Biochemist: The target is a clan AA aspartic protease from Eubacteriales, possibly just one domain: MRIEHRDGLLFTSIKITYKGNSKIINDVVIDTGAATSIIAYDAVEDMGIHVEAGDRIMEYCSADGKKYNGFIKKLNEIKIGSQSINDIEIDFGTIDNSGQIKASIGLDILTKVGAVIDLKNFDFIVN

The starting binder is a nanobody, numbered sequentially like the target: QVQLQESGGGLVQAGGSLRLSCAASGNISAGDYMGWYRQAPGKEREFVAAITRRGYTTYADSVKGRFTISRDNAKNTVYLQMNSLKPEDTAVYYCASIFYGYWGQGTQVTVSS

In silico complex, binder last:
Amino acid sequence: MRIEHRDGLLFTSIKITYKGNSKIINDVVIDTGAATSIIAYDAVEDMGIHVEAGDRIMEYCSADGKKYNGFIKKLNEIKIGSQSINDIEIDFGTIDNSGQIKASIGLDILTKVGAVIDLKNFDFIVN
Amino acid sequence: QVQLQESGGGLVQAGGSLRLSCAASGNISAGDYMGWYRQAPGKEREFVAAITRRGYTTYADSVKGRFTISRDNAKNTVYLQMNSLKPEDTAVYYCASIFYGYWGQGTQVTVSS
Repeated sequence: MRIEHRDGLLFTSIKITYKGNSKIINDVVIDTGAATSIIAYDAVEDMGIHVEAGDRIMEYCSADGKKYNGFIKKLNEIKIGSQSINDIEIDFGTIDNSGQIKASIGLDILTKVGAVIDLKNFDFIVN
Repeated sequence: QVQLQESGGGLVQAGGSLRLSCAASGNISAGDYMGWYRQAPGKEREFVAAITRRGYTTYADSVKGRFTISRDNAKNTVYLQMNSLKPEDTAVYYCASIFYGYWGQGTQVTVSS
């Protein structure tokens, strides 16, 4: 599947499913320097993903060095190319001020799907 | 230099009402994703209510139908209207900026039977 290289970043798309509703998220950064993946709340607010009683709140540090909070929800599915991960907990929060980045996929997901990043051909290969 | 200041707490009889205010200042906008949490003695802090950037509201089951979160962006202030108060609502109430992790110092609400 294709990687778009722009603005010094590598972009792809994912599909998420929450409580039976699915959405394709574009402008997803592949971030091998991040331990944890995050989805921008504003990209998925229309799916009914909201803070509720019992949700865990997590602090994280974004690439700009600022500290933010996110809340954790369990998705029914996250799909990356031909690979899917079911029943996965993902952080939802703020990634950047411009809204240009809708999600960041880190090592927690990249390693689970056995991702290969081909920077010669700008291909993102999952088994 | 970010500040959240709660006010409006106090002592009230069961069945009564209180309105809490949370004034936001500095880089915090009350138009952001804002919430109210509470902590009773010997218990963990628990979610009460939140209001999203687009104005969608969520509530803990224990307060649905009795509490209303709202905001006034011109005053940079978030409110919690608490009606039909019960002794189990007794707690310190905290205003929070959900994504920026800022908390007020809290305001005490005490509901007597």

How does it sit?

Structural biologist: Every structure and binding outcome here is a computer prediction, not a measurement. The binder's Tyr33, in CDR1, lies against target Tyr41 and Val51. In CDR2, Thr52, Arg53 and Arg54 face Asp42 and Glu45 on a target helix, while Tyr56 and Thr58 join framework Phe47 along the target's His50 to Ala53 loop. In CDR3, Phe99 meets target Tyr41, Phe71 and Gly93, and Tyr100 meets Tyr68.

Biochemist: Call the best design at any point the parent. With leucine in place of binder Tyr33, would binding stay the same?

Structural biologist: No, it is predicted to decrease. Leucine still touches target Tyr41 and Val51, but cannot make the tyrosine's hydrogen bond to the Val51 backbone. Nonpolar contact alone seems insufficient.

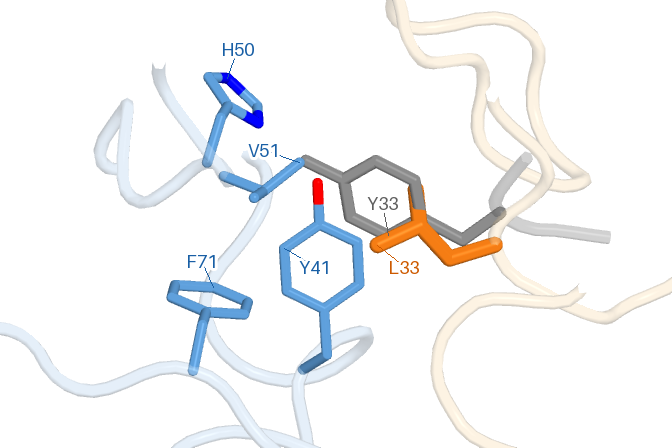
Leucine in place of binder Tyr33 near target Tyr41 and Val51, with the old side chain gray, the new orange and target residues blue. Dashes in these pictures mark polar contacts in a single prediction; the description keeps to bonds found in a majority of the models.

Biochemist: Does a mutant with tyrosine in place of Phe99 bind more tightly?

Structural biologist: No, predicted binding is far weaker, with no reliable pose. Phenylalanine nestles among target Tyr41, Phe71 and Gly93, where an added hydroxyl may lack room or a polar partner.

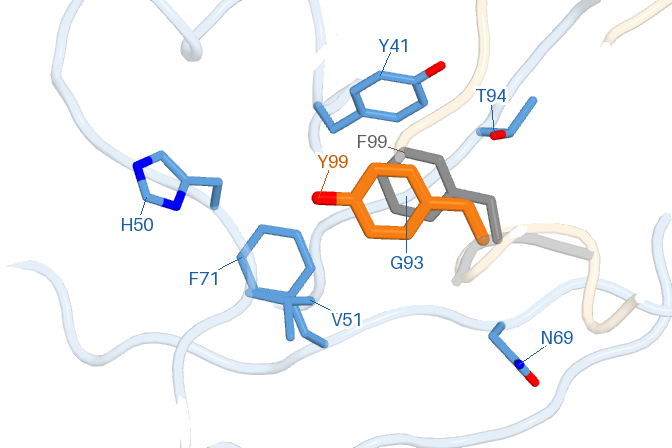
Tyrosine in place of binder Phe99, with target Tyr41, Phe71 and Gly93.

Biochemist: Is threonine in place of Tyr33 predicted to be better?

Structural biologist: No, worse. It only grazes target Tyr41 and loses Val51, and binder Arg54 loses its salt bridge to Glu45. Threonine has a hydroxyl, but presumably too little reach.

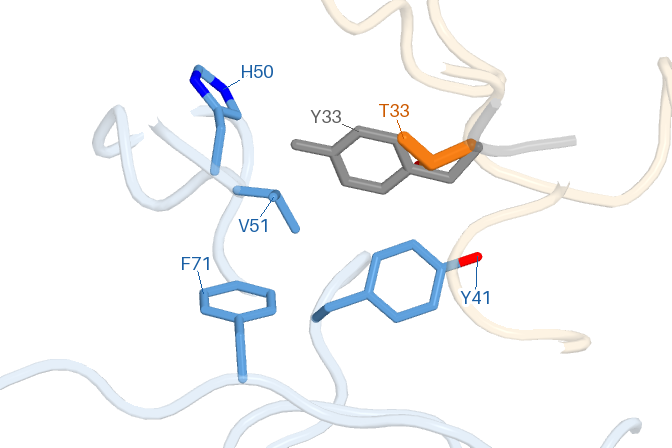
Threonine in place of binder Tyr33, with target Tyr41 and Val51.

Biochemist: With glutamate in place of Ala30, in CDR1, is binding more or less avid?

Structural biologist: More avid, the prediction says, so this mutant becomes the parent. Neither residue makes lasting contact with the target, leaving the gain unexplained.

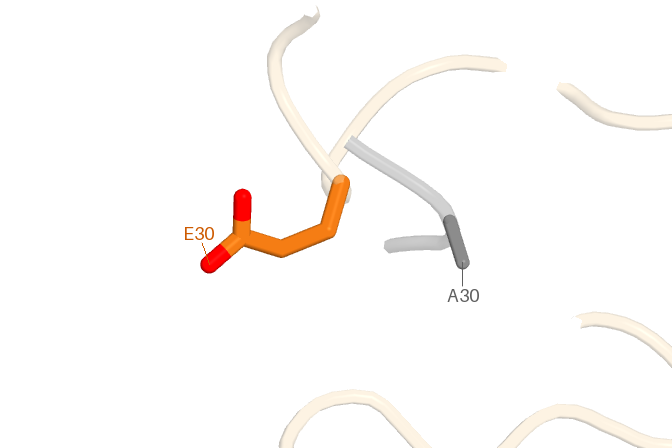
Glutamate in place of binder Ala30, the old binder laid onto the new pose, with no target residue close enough to draw.

Biochemist: If valine in place of Ile98 were the only difference, would binding hold?

Structural biologist: No, it is expected to fall sharply, and the binder cannot be placed with confidence. In the parent, this CDR3 isoleucine touches target Val51 and makes a backbone hydrogen bond to Asn69. Valine, one carbon shorter, may leave a gap.

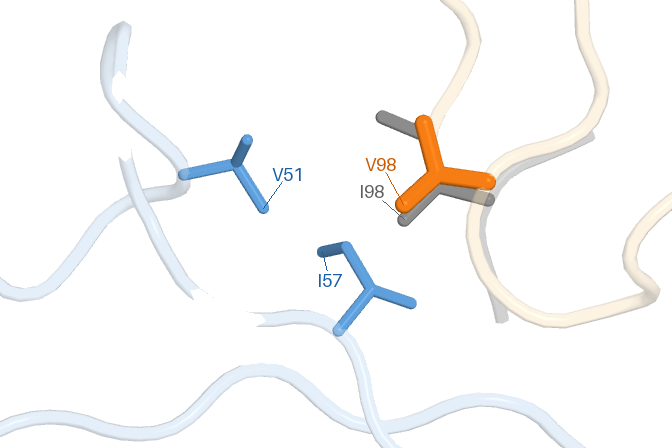
Valine in place of binder Ile98, with target Val51 and Ile57.

Biochemist: Does threonine in place of Gly101, also in CDR3, tighten binding?

Structural biologist: No, modelled binding is weaker. Threonine rests against target Asn69, which glycine only brushes, but binder Arg53 loses its salt bridge to Asp42. The added bulk may shift the binder.

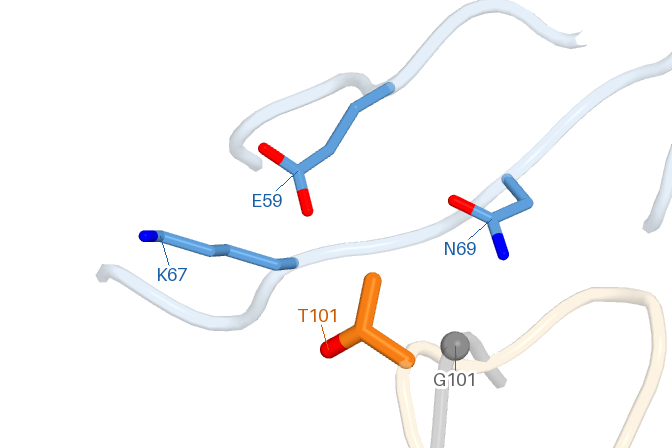
Threonine in place of binder Gly101, with target Lys67 and Asn69.

Biochemist: Is isoleucine in place of Thr52 predicted to improve things?

Structural biologist: No, it is predicted far worse, and the pose becomes uncertain. Threonine hydrogen-bonds to target Glu45. Isoleucine has no hydroxyl and would probably crowd that carboxylate with hydrocarbon.

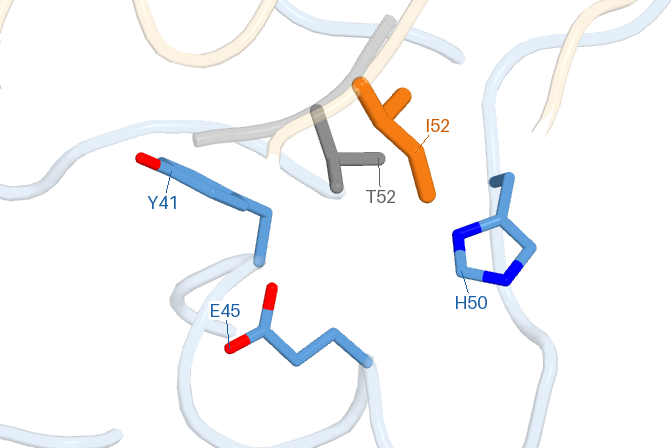
Isoleucine in place of binder Thr52, with target Tyr41, Glu45 and His50.

Biochemist: Does phenylalanine in place of Tyr56 make binding more or less avid?

Structural biologist: Less avid, by prediction. Either ring lies against target His50, but binder Arg53 loses its salt bridge and Arg54 some contact with Glu45. The hydroxyl may help indirectly, though it has no evident target partner.

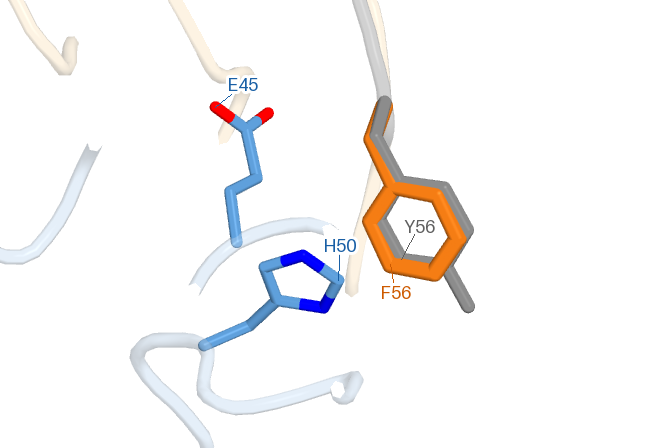
Phenylalanine in place of binder Tyr56, with target Glu45 and His50.

Biochemist: Would binding be unchanged with alanine in place of Phe99?

Structural biologist: No, a large drop is predicted. Alanine keeps target Tyr41 but loses Phe71 and Gly93, and the backbone hydrogen bonds from binder residues 98 and 99 to Asn69 disappear. Filling this space apparently holds CDR3 against the target strand.

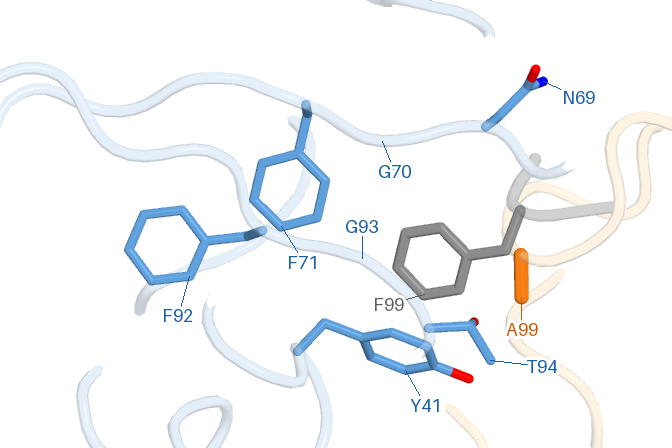
Alanine in place of binder Phe99, with target Tyr41, Asn69, Phe71 and Gly93.

Biochemist: Does the mutant with threonine in place of Arg53 bind more tightly?

Structural biologist: No, computed binding is much weaker. The salt bridge to target Asp42 gives way to a glancing contact with Tyr41. A short, neutral side chain seems ill suited to this acidic helix.

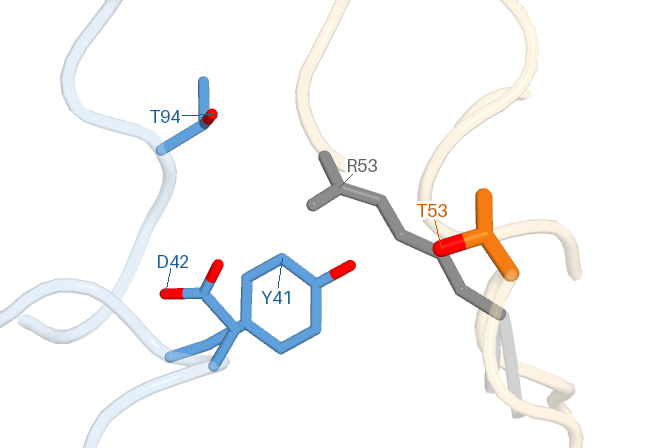
Threonine in place of binder Arg53, with target Tyr41 and Asp42.

Biochemist: Is asparagine in place of Arg53, together with valine in place of Phe99, predicted to be better?

Structural biologist: No, far worse, and no dependable pose emerges. One replacement removes the charge facing target Asp42, the other shortens the side chain facing Phe71. Either or both could be responsible.

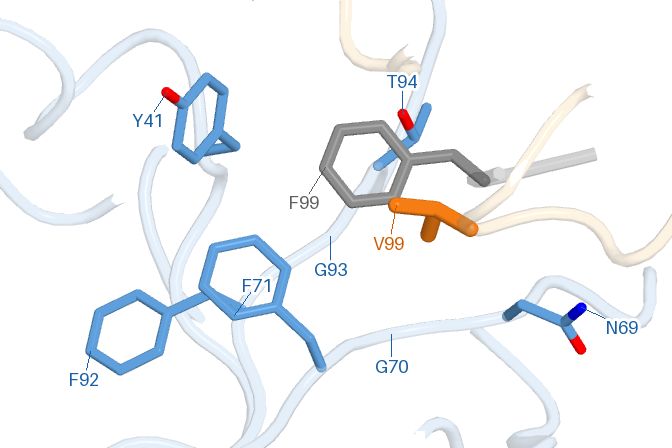
Valine in place of binder Phe99, laid onto the earlier design's pose, with target Tyr41, Phe71 and Gly93.

Biochemist: With leucine in place of Tyr33, now on the Glu30 parent, is binding more or less avid?

Structural biologist: Much less avid, as modelled. Here tyrosine touches target Tyr41, Val51 and Phe71 and hydrogen-bonds to the Val51 backbone. Leucine keeps only the nonpolar contact with Val51, again suggesting that both ring and hydroxyl matter.

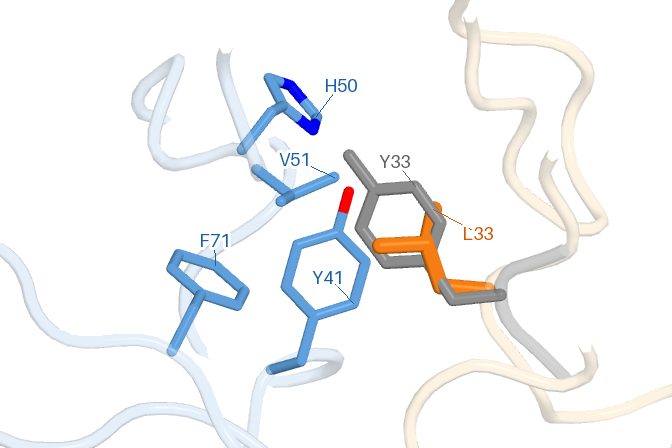
Leucine in place of binder Tyr33, with target Tyr41, Val51 and Phe71.

Biochemist: If methionine in place of Phe99 were the sole replacement, would binding stay level?

Structural biologist: No, it is predicted to increase, making this the new parent. Methionine keeps target Tyr41, Phe71 and Gly93 and the backbone bond to Asn69. Binder Arg54 gains a hydrogen bond to the Asp42 backbone, and Tyr56 reaches Glu45. A long, flexible, nonpolar chain may fill the space while letting CDR2 settle.

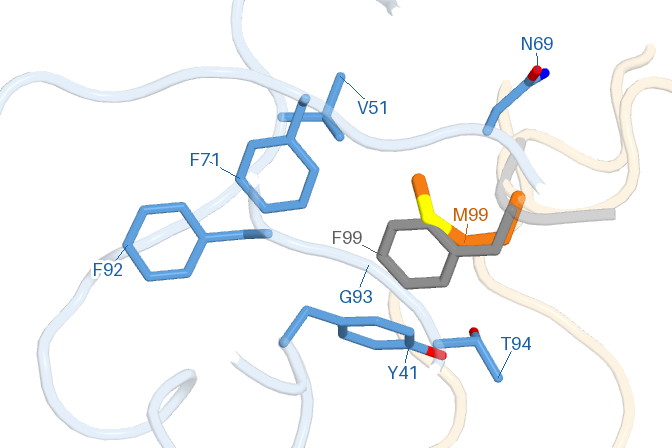
Methionine in place of binder Phe99, with target Tyr41, Asn69, Phe71 and Gly93.

Biochemist: Does serine in place of Thr58 give tighter binding?

Structural biologist: No, predicted binding is far weaker. Serine keeps the hydrogen bond to target Val51's backbone and the contact with Glu52, but loses His50. Binder Tyr33 loses its hydrogen bond to Val51, and Phe47 its contact there. In this parent, threonine's methyl may steady the fit along the loop.

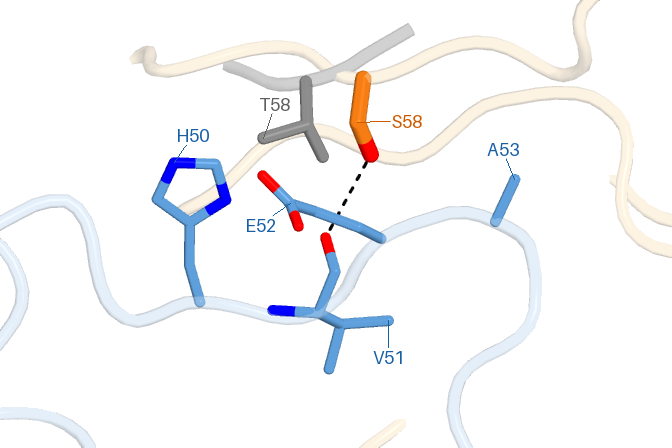
Serine in place of binder Thr58, with target His50, Val51 and Glu52.

Biochemist: Is isoleucine in place of Gly31, together with serine in place of Thr58, predicted to beat the parent?

Structural biologist: Yes, it is predicted better, and both replacements carry forward. Ser58 retains only the Val51 hydrogen bond, and residue 31 has no persistent target contact before or after. However, binder Asp32 now hydrogen-bonds to target Tyr41, and Tyr56 reaches Asp46. Since serine alone fares badly, Ile31 makes the difference in this pairing, perhaps by restricting CDR1's flexibility. Its effect without Ser58 is unknown.

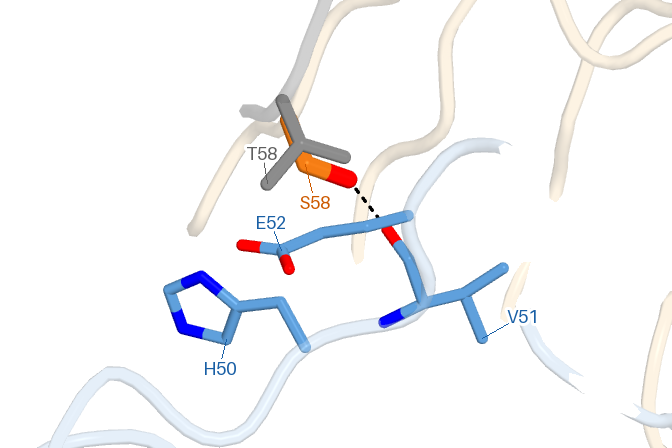
Serine in place of binder Thr58 in the double mutant, with target His50, Val51 and Glu52.

Biochemist: With valine in place of Asp32 and leucine in place of Tyr33, is binding more or less avid?

Structural biologist: Far less avid in the prediction, with no convincing pose. Neither new side chain can make the parent's hydrogen bonds to target Tyr41 and Val51. Leucine is already unfavorable in earlier parents, so valine's share is unclear.

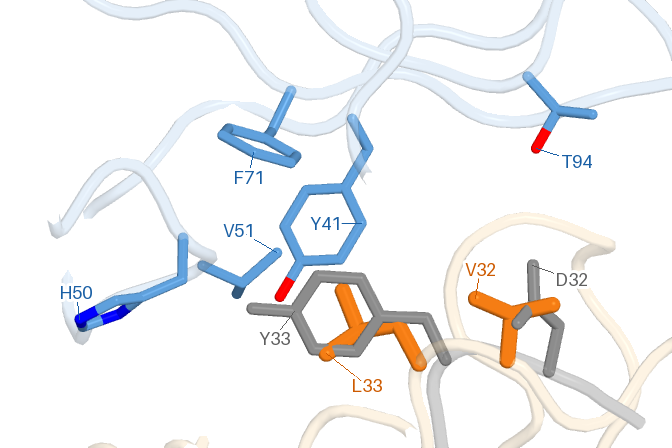
Valine and leucine in place of binder Asp32 and Tyr33, with target Tyr41, Val51 and Phe71.

Biochemist: Would binding remain the same with histidine in place of Arg54?

Structural biologist: Yes, it is predicted to be about the same, and the parent stays. Histidine still lies against target Glu45, trading the salt bridge for a hydrogen bond. A polar partner seems sufficient here.

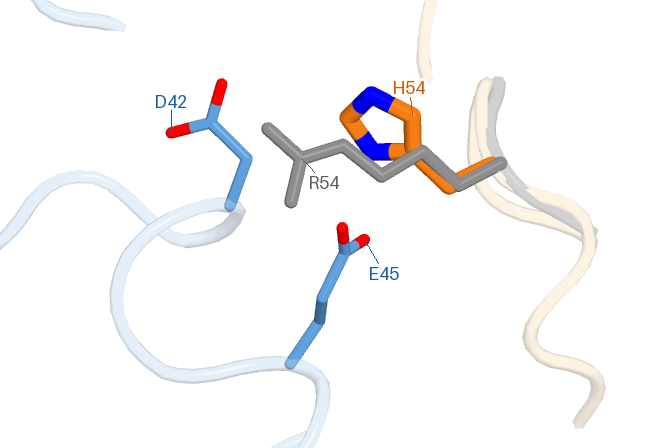
Histidine in place of binder Arg54, with target Asp42 and Glu45.

Biochemist: Which design is best overall?

Structural biologist: The one carrying Glu30, Ile31, Ser58 and Met99. It is predicted to bind far better than the start, with a confidently modelled interface: QVQLQESGGGLVQAGGSLRLSCAASGNISEIDYMGWYRQAPGKEREFVAAITRRGYTSYADSVKGRFTISRDNAKNTVYLQMNSLKPEDTAVYYCASIMYGYWGQGTQVTVSS

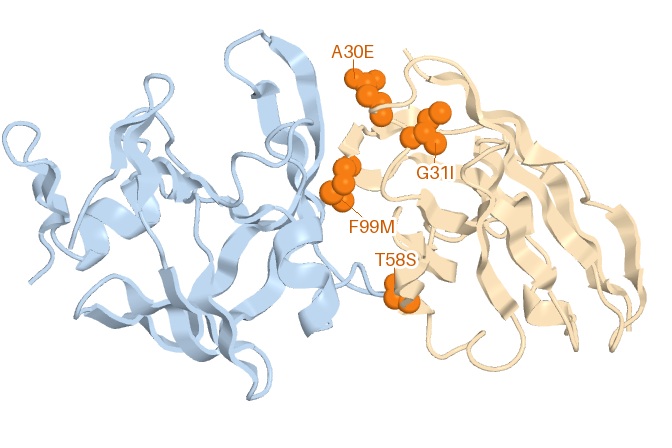
The whole final complex, target pale blue and binder pale orange, with side chains that differ from the start as orange spheres.

Biochemist: So what does this target want from a binder?

Structural biologist: Around target Tyr41, Val51 and Phe71, the predictions favor tyrosine at binder position 33, isoleucine at 98 and a long nonpolar side chain at 99, methionine over phenylalanine. The backbone at 98 and 99 bonds to target Asn69.

Facing the acidic helix, they favor threonine's hydroxyl at 52, arginine or histidine at 54, and tyrosine at 56. Arginine is preferred at 53, although its salt bridge is absent from the final model. A hydroxyl at 58 bonds to target Val51's backbone, with serine favored only alongside Ile31. Both Ile31 and Glu30 appear to help without steadily touching the target.

They disfavor shrinking binder residues 33, 53 or 98, putting alanine or tyrosine at 99, giving up the hydroxyl at 52 or 56, and putting threonine at 101.